Q: A lysine on a loop of the target, a DNA-binding helix-turn-helix protein from Alistipes, touches both chains of this antibody Fv.

Target: MYSIDIREFRRANKMTQQELADYFGVVQGFISNMENGREKVPDKYISKILGDPNVDSSMVKAVAPENEVKMPREVFDKFSLLLETISSQQGTIADQQKVNAEQGRLIADMYQKIDRLTSLGSRTARTEDDAGCAAAK

Starting antibody: VH: QVQLQQSGAELARPGASVKLSCKATGYTFTKNVMQWVKQRPGQGMEWIGAINPGFNIIRYTQKFKGKATLTADKSSSTAFMQLRSLASEDSAVYYCARDAKKYFLIGMDYWGQGTTLTVSS VL: QAVVTQESALTTSPGETVTLTCRSSTGAVTDDDYANWVQEKPDHLFTGLIGGTSNRIPGVPARFSGSLIGDKAALTITGAQTEDEAIYFCALDLVDYVVFGGGTKLTVL

Co-folded model of the target and the binder:
Amino acid sequence: MYSIDIREFRRANKMTQQELADYFGVVQGFISNMENGREKVPDKYISKILGDPNVDSSMVKAVAPENEVKMPREVFDKFSLLLETISSQQGTIADQQKVNAEQGRLIADMYQKIDRLTSLGSRTARTEDDAGCAAAK
Amino acid sequence: QVQLQQSGAELARPGASVKLSCKATGYTFTKNVMQWVKQRPGQGMEWIGAINPGFNIIRYTQKFKGKATLTADKSSSTAFMQLRSLASEDSAVYYCARDAKKYFLIGMDYWGQGTTLTVSS
Amino acid sequence: QAVVTQESALTTSPGETVTLTCRSSTGAVTDDDYANWVQEKPDHLFTGLIGGTSNRIPGVPARFSGSLIGDKAALTITGAQTEDEAIYFCALDLVDYVVFGGGTKLTVL
């Protein structure tokens, strides 16, 4: 189960309510109701944010189903903030891992291209610079 | 570490157009809004507009609608601003600035070094 | 259109507490205006300090804090240091546009 402050998300992305409605494939009034608290944000739309590699998902937080909570509201609010921080840090780590994997694929592609070119030019003597052609991208 | 590298100084004639660039490194370009700001000597800061490359959303202040065109190239992580119909009042330093997006944090956290545009007759 | 007003200049001494203010022509500054503060040092070196009224941007010294005081946004420097001599801009992030104040030149003597 997930939650998001949809108004803060929209404002952070410089979107109008209509533009966010277009992104979710809904009418603008549905966005207005979610921002005013008249309707909750369905997990389906939060999942669209989480699944979009071009969109920051750090404002999405995981919440437990509504259970009996025996802690003071102040402690609950602090715990919720800690979970938001952890979720944001995990998203950042995942983004960095995707960047690292992409860089690795680009490096591998470059090596494959160099190897094909070296094979085509079989008369080319090995040089000290062959080892230096490992530059990223 | 986040860096915004802006293109070099421009000298232009009245009526011409110029395209300024802002190359972003150290973060995922599509996940943050990029803002553009004008600073004239001895004057305050003037917000031009913003581009959100993740949603393909562009905003302009009214004064710059029709003057400025914001674009972004996701593959090069570069934001661009084109200014057209240049006049002497367009002579300024132009900045790109990344909008911070952590936990109710809306504000400009990293700034480019600025591009000086001089429009002379 | 909103006009944002700041003190044009303030002078303080090392170790003192100084508060810069940011007023809107359209009414009281609230959390919905997302007041943010930017520092300009010589050679056009801009650094974000505060976003969303009171949220310190990572890496900013703890002596910088943001708040709402009365109907204005405020930047407080608790224990000013000589390197804090700079121009400080307030900006309000309104729905359709951002408005900057004229900037406050802070002198630390």

How should I read the variants?

A: Structures and outcomes alike are model predictions, plausible but unmeasured. HC and LC mark the antibody's heavy and light chains, each numbered sequentially; unmarked residues are the target's.

Q: Take HC T28V + LC D32W + LC Y34D + LC V95W. HC Thr28 grazes Asp95, LC Asp32 salt-bridges Arg7, and LC Tyr34 hydrogen-bonds Glu8. All three LC residues touch Arg11. Should I prioritize it?

A: No, predicted binding falls. LC Asp34 pairs with Arg11 and LC Trp95 packs against it, but the pose shifts and the Arg7 and Glu8 bonds disappear, possibly outweighing those gains.

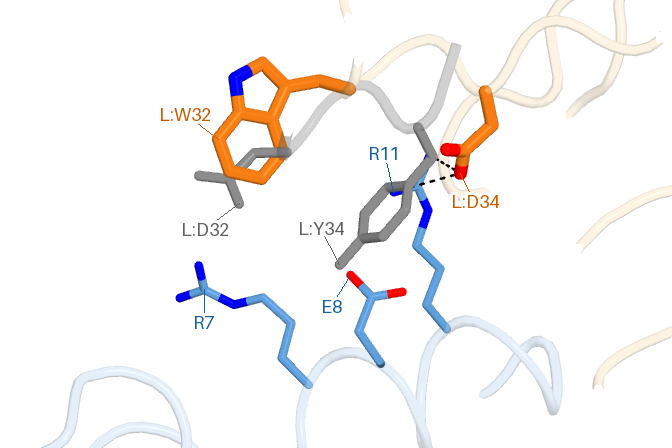
LC D32W + LC Y34D near Arg7, Glu8 and Arg11, with old side chains gray, new ones orange and target residues blue. Only one of the repeated predictions is pictured each time, with dashes for its possible hydrogen bonds; the description keeps to bonds found in a majority of the models.

Q: HC Arg59, in CDR-H2, salt-bridges Glu19. Is HC R59Y predicted to bind more strongly?

A: No, far more weakly, and the model cannot place it reliably. Neutral tyrosine probably cannot replace the charge pairing.

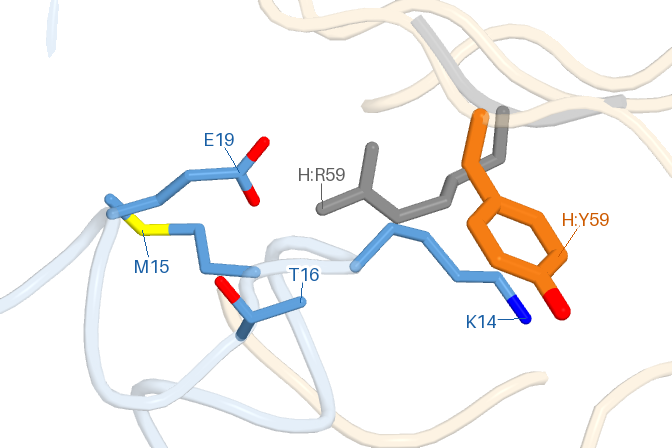
HC R59Y on the earlier pose, near Lys14, Met15, Thr16 and Glu19.

Q: HC Val33, in CDR-H1, rests against Asn13 and Lys14, that loop lysine. What would you expect HC V33A to do to binding?

A: Probably weaken it. The pose becomes uncertain; alanine may be too small to support this loop.

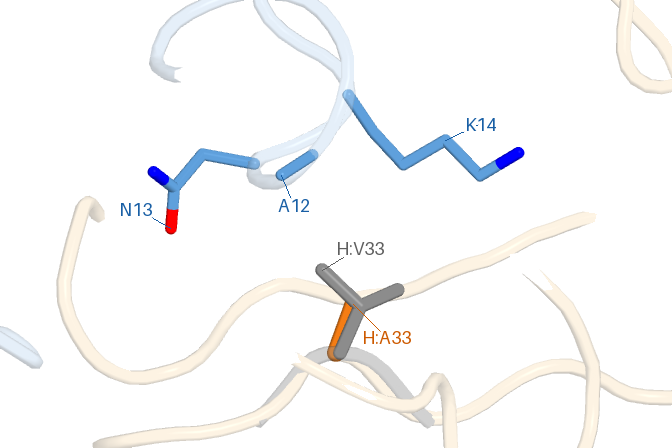
HC V33A on the earlier pose, near Ala12, Asn13 and Lys14.

Q: HC Phe104, in CDR-H3, lies against Glu8. Any binding penalty from HC F104G?

A: None; it is a predicted bonus and becomes the running best. HC Gly104 only brushes Met59. Removing a greasy ring from beside a carboxylate may help, as may a more flexible backbone.

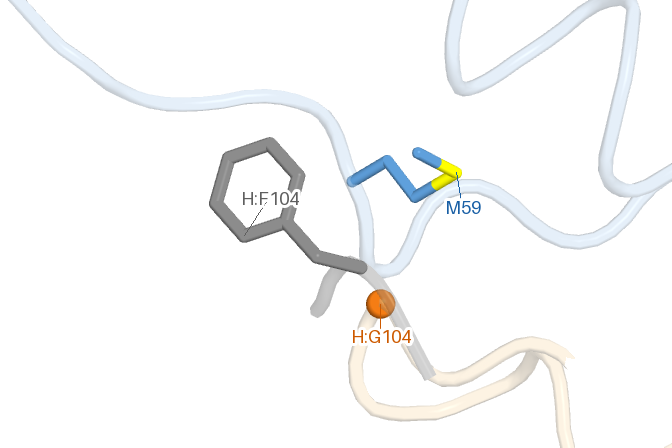
HC F104G near Met59.

Q: Consider HC G54H + HC I106D + LC Y34H + LC V95Q. HC Gly54 grazes Asn54, HC Ile106 covers Arg11 and Ala12, LC Tyr34 meets Glu8 and Arg11, and LC Val95 skims Arg11. Stronger or weaker?

A: Neither; predicted binding is about equal. HC His54 packs against Asn54, LC His34 hydrogen-bonds Glu8, and LC Gln95 leans on Arg11. However, HC Asp106 finds no lasting partner and HC Phe55 loses Phe9 and Asn13, so gains and losses may cancel.

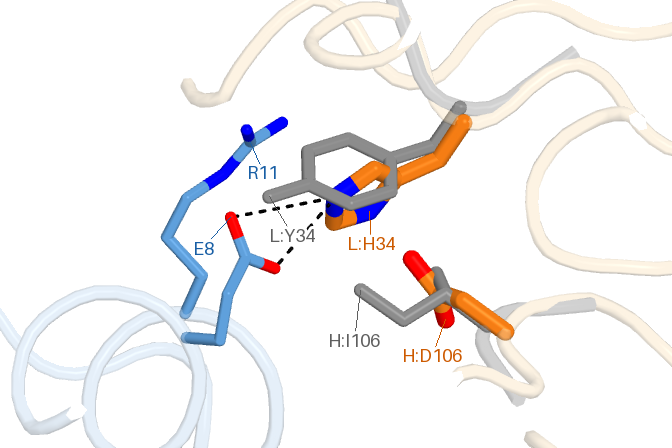
LC Y34H + HC I106D near Glu8 and Arg11.

Q: HC Phe55, in CDR-H2, nestles among Phe9, Asn13, Met15, Tyr23 and Val55. Should I prioritize HC F55Y?

A: No particular reason; predicted binding is unchanged. Tyrosine hydrogen-bonds Asp52 but gives up Phe9 and Val55, apparently an even trade of hydrophobic for polar contact.

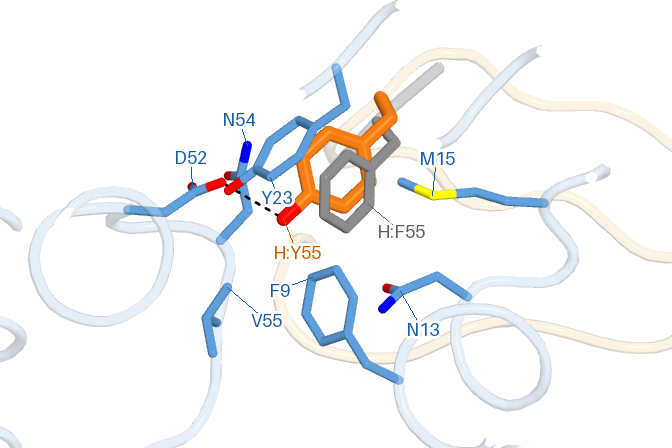
HC F55Y among Phe9, Asn13, Met15, Tyr23, Asp52, Asn54 and Val55.

Q: HC Lys31, in CDR-H1, lies along Val55 and Asp56. Is HC K31H predicted to bind more strongly?

A: Yes, and it joins the running best. Histidine keeps those contacts, adds Asn54 and hydrogen-bonds the Pro53 backbone, though HC Thr30 loses a bond to Asn54. A compact polar ring seems to fit this loop better than a flexible lysine.

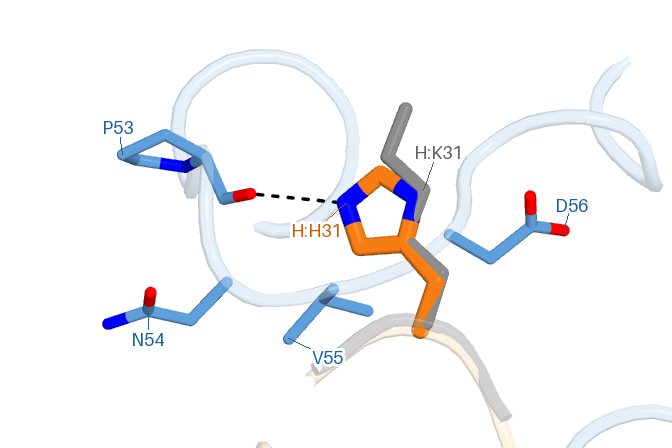
HC K31H beside Pro53, Asn54, Val55 and Asp56.

Q: HC Gly26, in CDR-H1, has no persistent target contact. What would HC G26N do to binding?

A: Probably nothing. Asparagine also stays clear of the target, which likely explains it, although a few contacts change elsewhere.

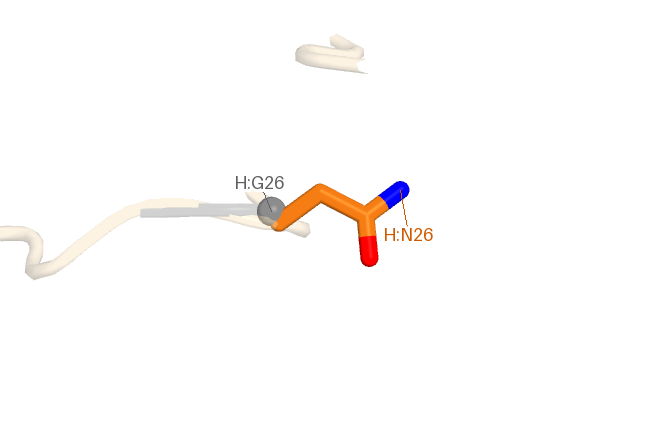
HC G26N, with no target residue close enough to draw.

Q: Next is HC T30P + HC Y103P + LC D96K + LC V98T. HC Thr30 hydrogen-bonds the Asn54 backbone and HC Tyr103 touches Lys61. In CDR-L3, LC Asp96 has no regular partner and LC Val98 grazes Lys14. Any binding penalty?

A: None; the model predicts a bonus, and all four enter the running best. HC Pro30 keeps only the packing against Asn54, HC Pro103 meets Met59, and LC Lys96 brushes Thr16. LC Thr98 and the LC Leu94 backbone both hydrogen-bond Lys14. Stiffer loops and a better-satisfied lysine could both help, but no mutation can be credited alone.

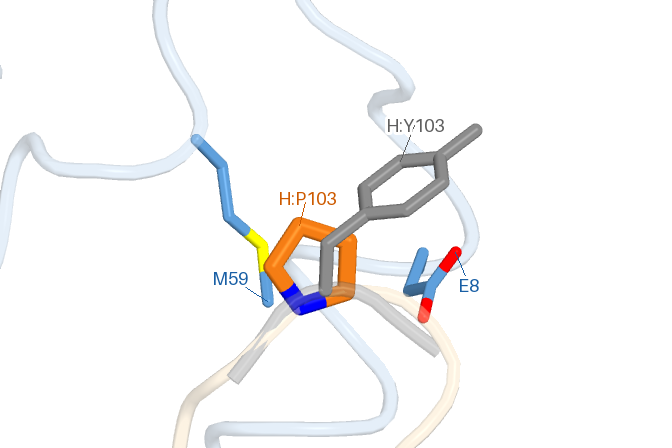
HC Y103P near Glu8 and Met59.

Q: Now HC P30T + HC I57Q + HC I106V + LC Y34H. HC Pro30 touches Asn54, HC Ile57 covers Met15 and Glu19, HC Ile106 covers Arg11 and Ala12, and LC Tyr34 meets Arg11. Stronger or weaker?

A: Much weaker, by prediction. HC Thr30 regains its hydrogen bond, HC Gln57 keeps the same neighbors and LC His34 bonds to Arg11, while HC Val106 loses touch. An earlier variant lost that contact without a net penalty, so the contacts do not readily explain the drop.

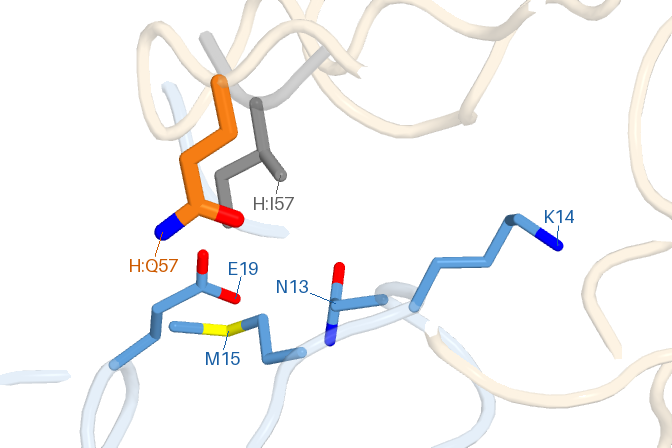
HC I57Q near Asn13, Lys14, Met15 and Glu19.

Q: Take HC G54A + HC F55G + HC P103A + LC Y34F. HC Gly54 skims Asn54 and Val55, HC Phe55 fills the patch around Phe9 and Tyr23, HC Pro103 meets Met59, and LC Tyr34 meets Arg11. Should I prioritize it?

A: No, predicted binding falls sharply and no dependable pose emerges. Stripping the ring from the hydrophobic patch is a plausible cause, though not an isolated one.

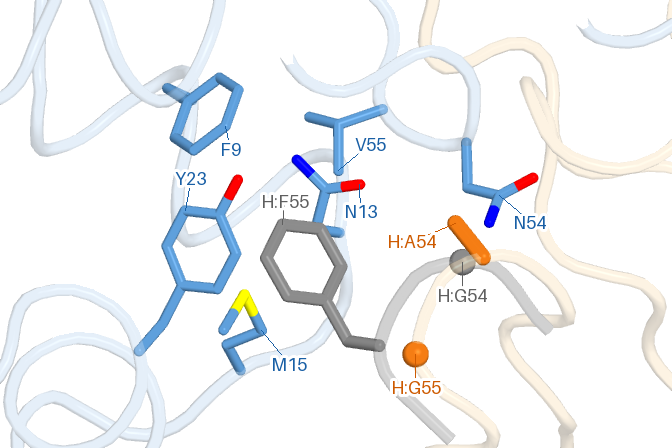
HC F55G + HC G54A on the earlier pose, near Phe9, Asn13, Met15, Tyr23, Asn54 and Val55.

Q: Consider HC Q35W + HC G54R + HC I57F + LC Y97T. HC Gln35 grazes Lys14, HC Gly54 skims Asn54 and Val55, HC Ile57 covers Met15 and Glu19, and the LC Tyr97 backbone bonds to Lys14. Is it predicted to bind more strongly?

A: No, far more weakly, with its placement unresolved. The three larger HC side chains may crowd the interface or disturb the antibody itself.

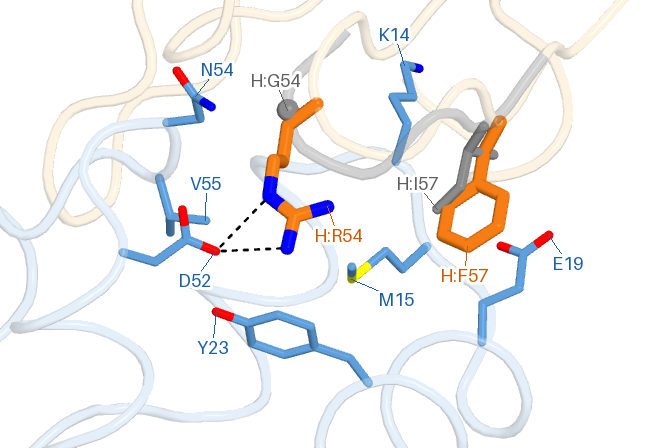
HC I57F + HC G54R near Lys14, Met15, Glu19, Tyr23, Asp52, Asn54 and Val55.

Q: HC Lys102, in CDR-H3, lightly touches Glu8 and Met59. What would HC K102E do to binding?

A: Probably nothing. Glutamate makes no lasting contact, and Glu8 swaps a hydrogen bond with the HC Gly104 backbone for one with LC Tyr34. The position seems too peripheral for charge to matter.

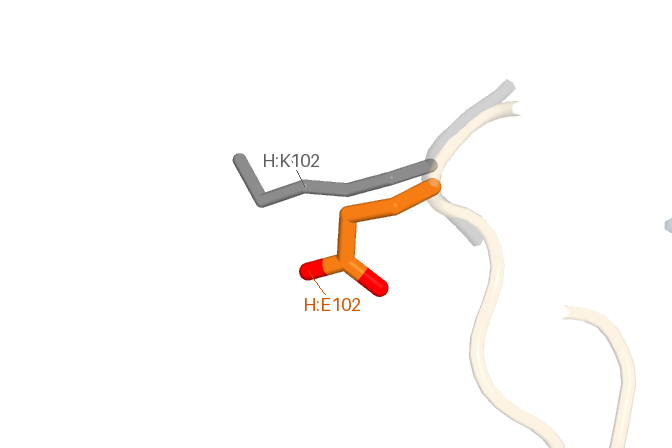
HC K102E, with no target residue close enough to draw.

Q: Take HC T28A + HC G54I + HC F55E + HC L105I. HC Thr28 rests on Gly91, HC Gly54 skims Asn54 and Val55, HC Phe55 occupies the hydrophobic patch, and HC Leu105 grazes Glu8. Any binding penalty?

A: Yes, a large predicted penalty, and no trustworthy pose. Burying a carboxylate among nonpolar residues is likely costly, but the other mutations may contribute.

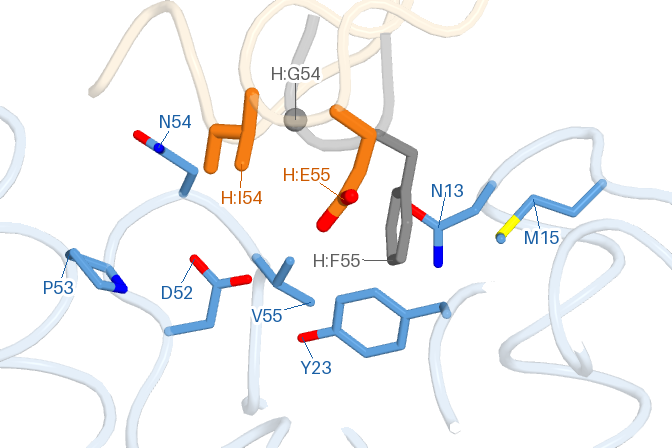
HC F55E + HC G54I on the earlier pose, near Asn13, Met15, Tyr23 and Asp52 through Val55.

Q: Which design is best overall?

A: The one carrying HC T30P + HC K31H + HC Y103P + HC F104G + LC D96K + LC V98T. It is predicted to bind far more strongly than the start, with a confidently modelled interface.

Final antibody: VH: QVQLQQSGAELARPGASVKLSCKATGYTFPHNVMQWVKQRPGQGMEWIGAINPGFNIIRYTQKFKGKATLTADKSSSTAFMQLRSLASEDSAVYYCARDAKKPGLIGMDYWGQGTTLTVSS VL: QAVVTQESALTTSPGETVTLTCRSSTGAVTDDDYANWVQEKPDHLFTGLIGGTSNRIPGVPARFSGSLIGDKAALTITGAQTEDEAIYFCALDLVKYTVFGGGTKLTVL

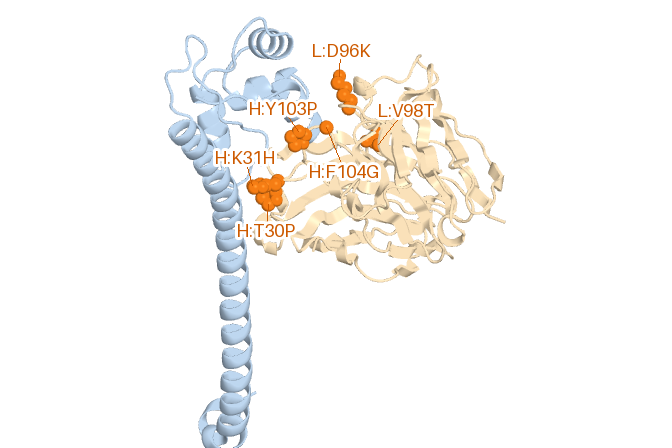
The final complex, with the target pale blue, the antibody pale orange and changed side chains as orange spheres.

Q: What does this target want from a binder?

A: The predictions favor an aromatic ring at HC 55 against Met15 and Tyr23, arginine at HC 59 for Glu19, and valine over alanine at HC 33 beneath Asn13 and Lys14. They prefer histidine at HC 31 along the Pro53 to Asp56 loop, and glycine over phenylalanine at HC 104 near Glu8.

In the best model, Lys14 is held by LC Asp93, LC Thr98 and the CDR-L3 backbone, Arg11 by LC Asp32, and Asn13 by HC Asn52 and HC Lys101. Prolines at HC 30 and 103 are favored as part of a group.

The predictions argue against losing the Glu19 salt bridge or shrinking HC 33. Less certainly, since those mutations come in combinations, they discourage removing the ring at HC 55 or replacing HC Ile57.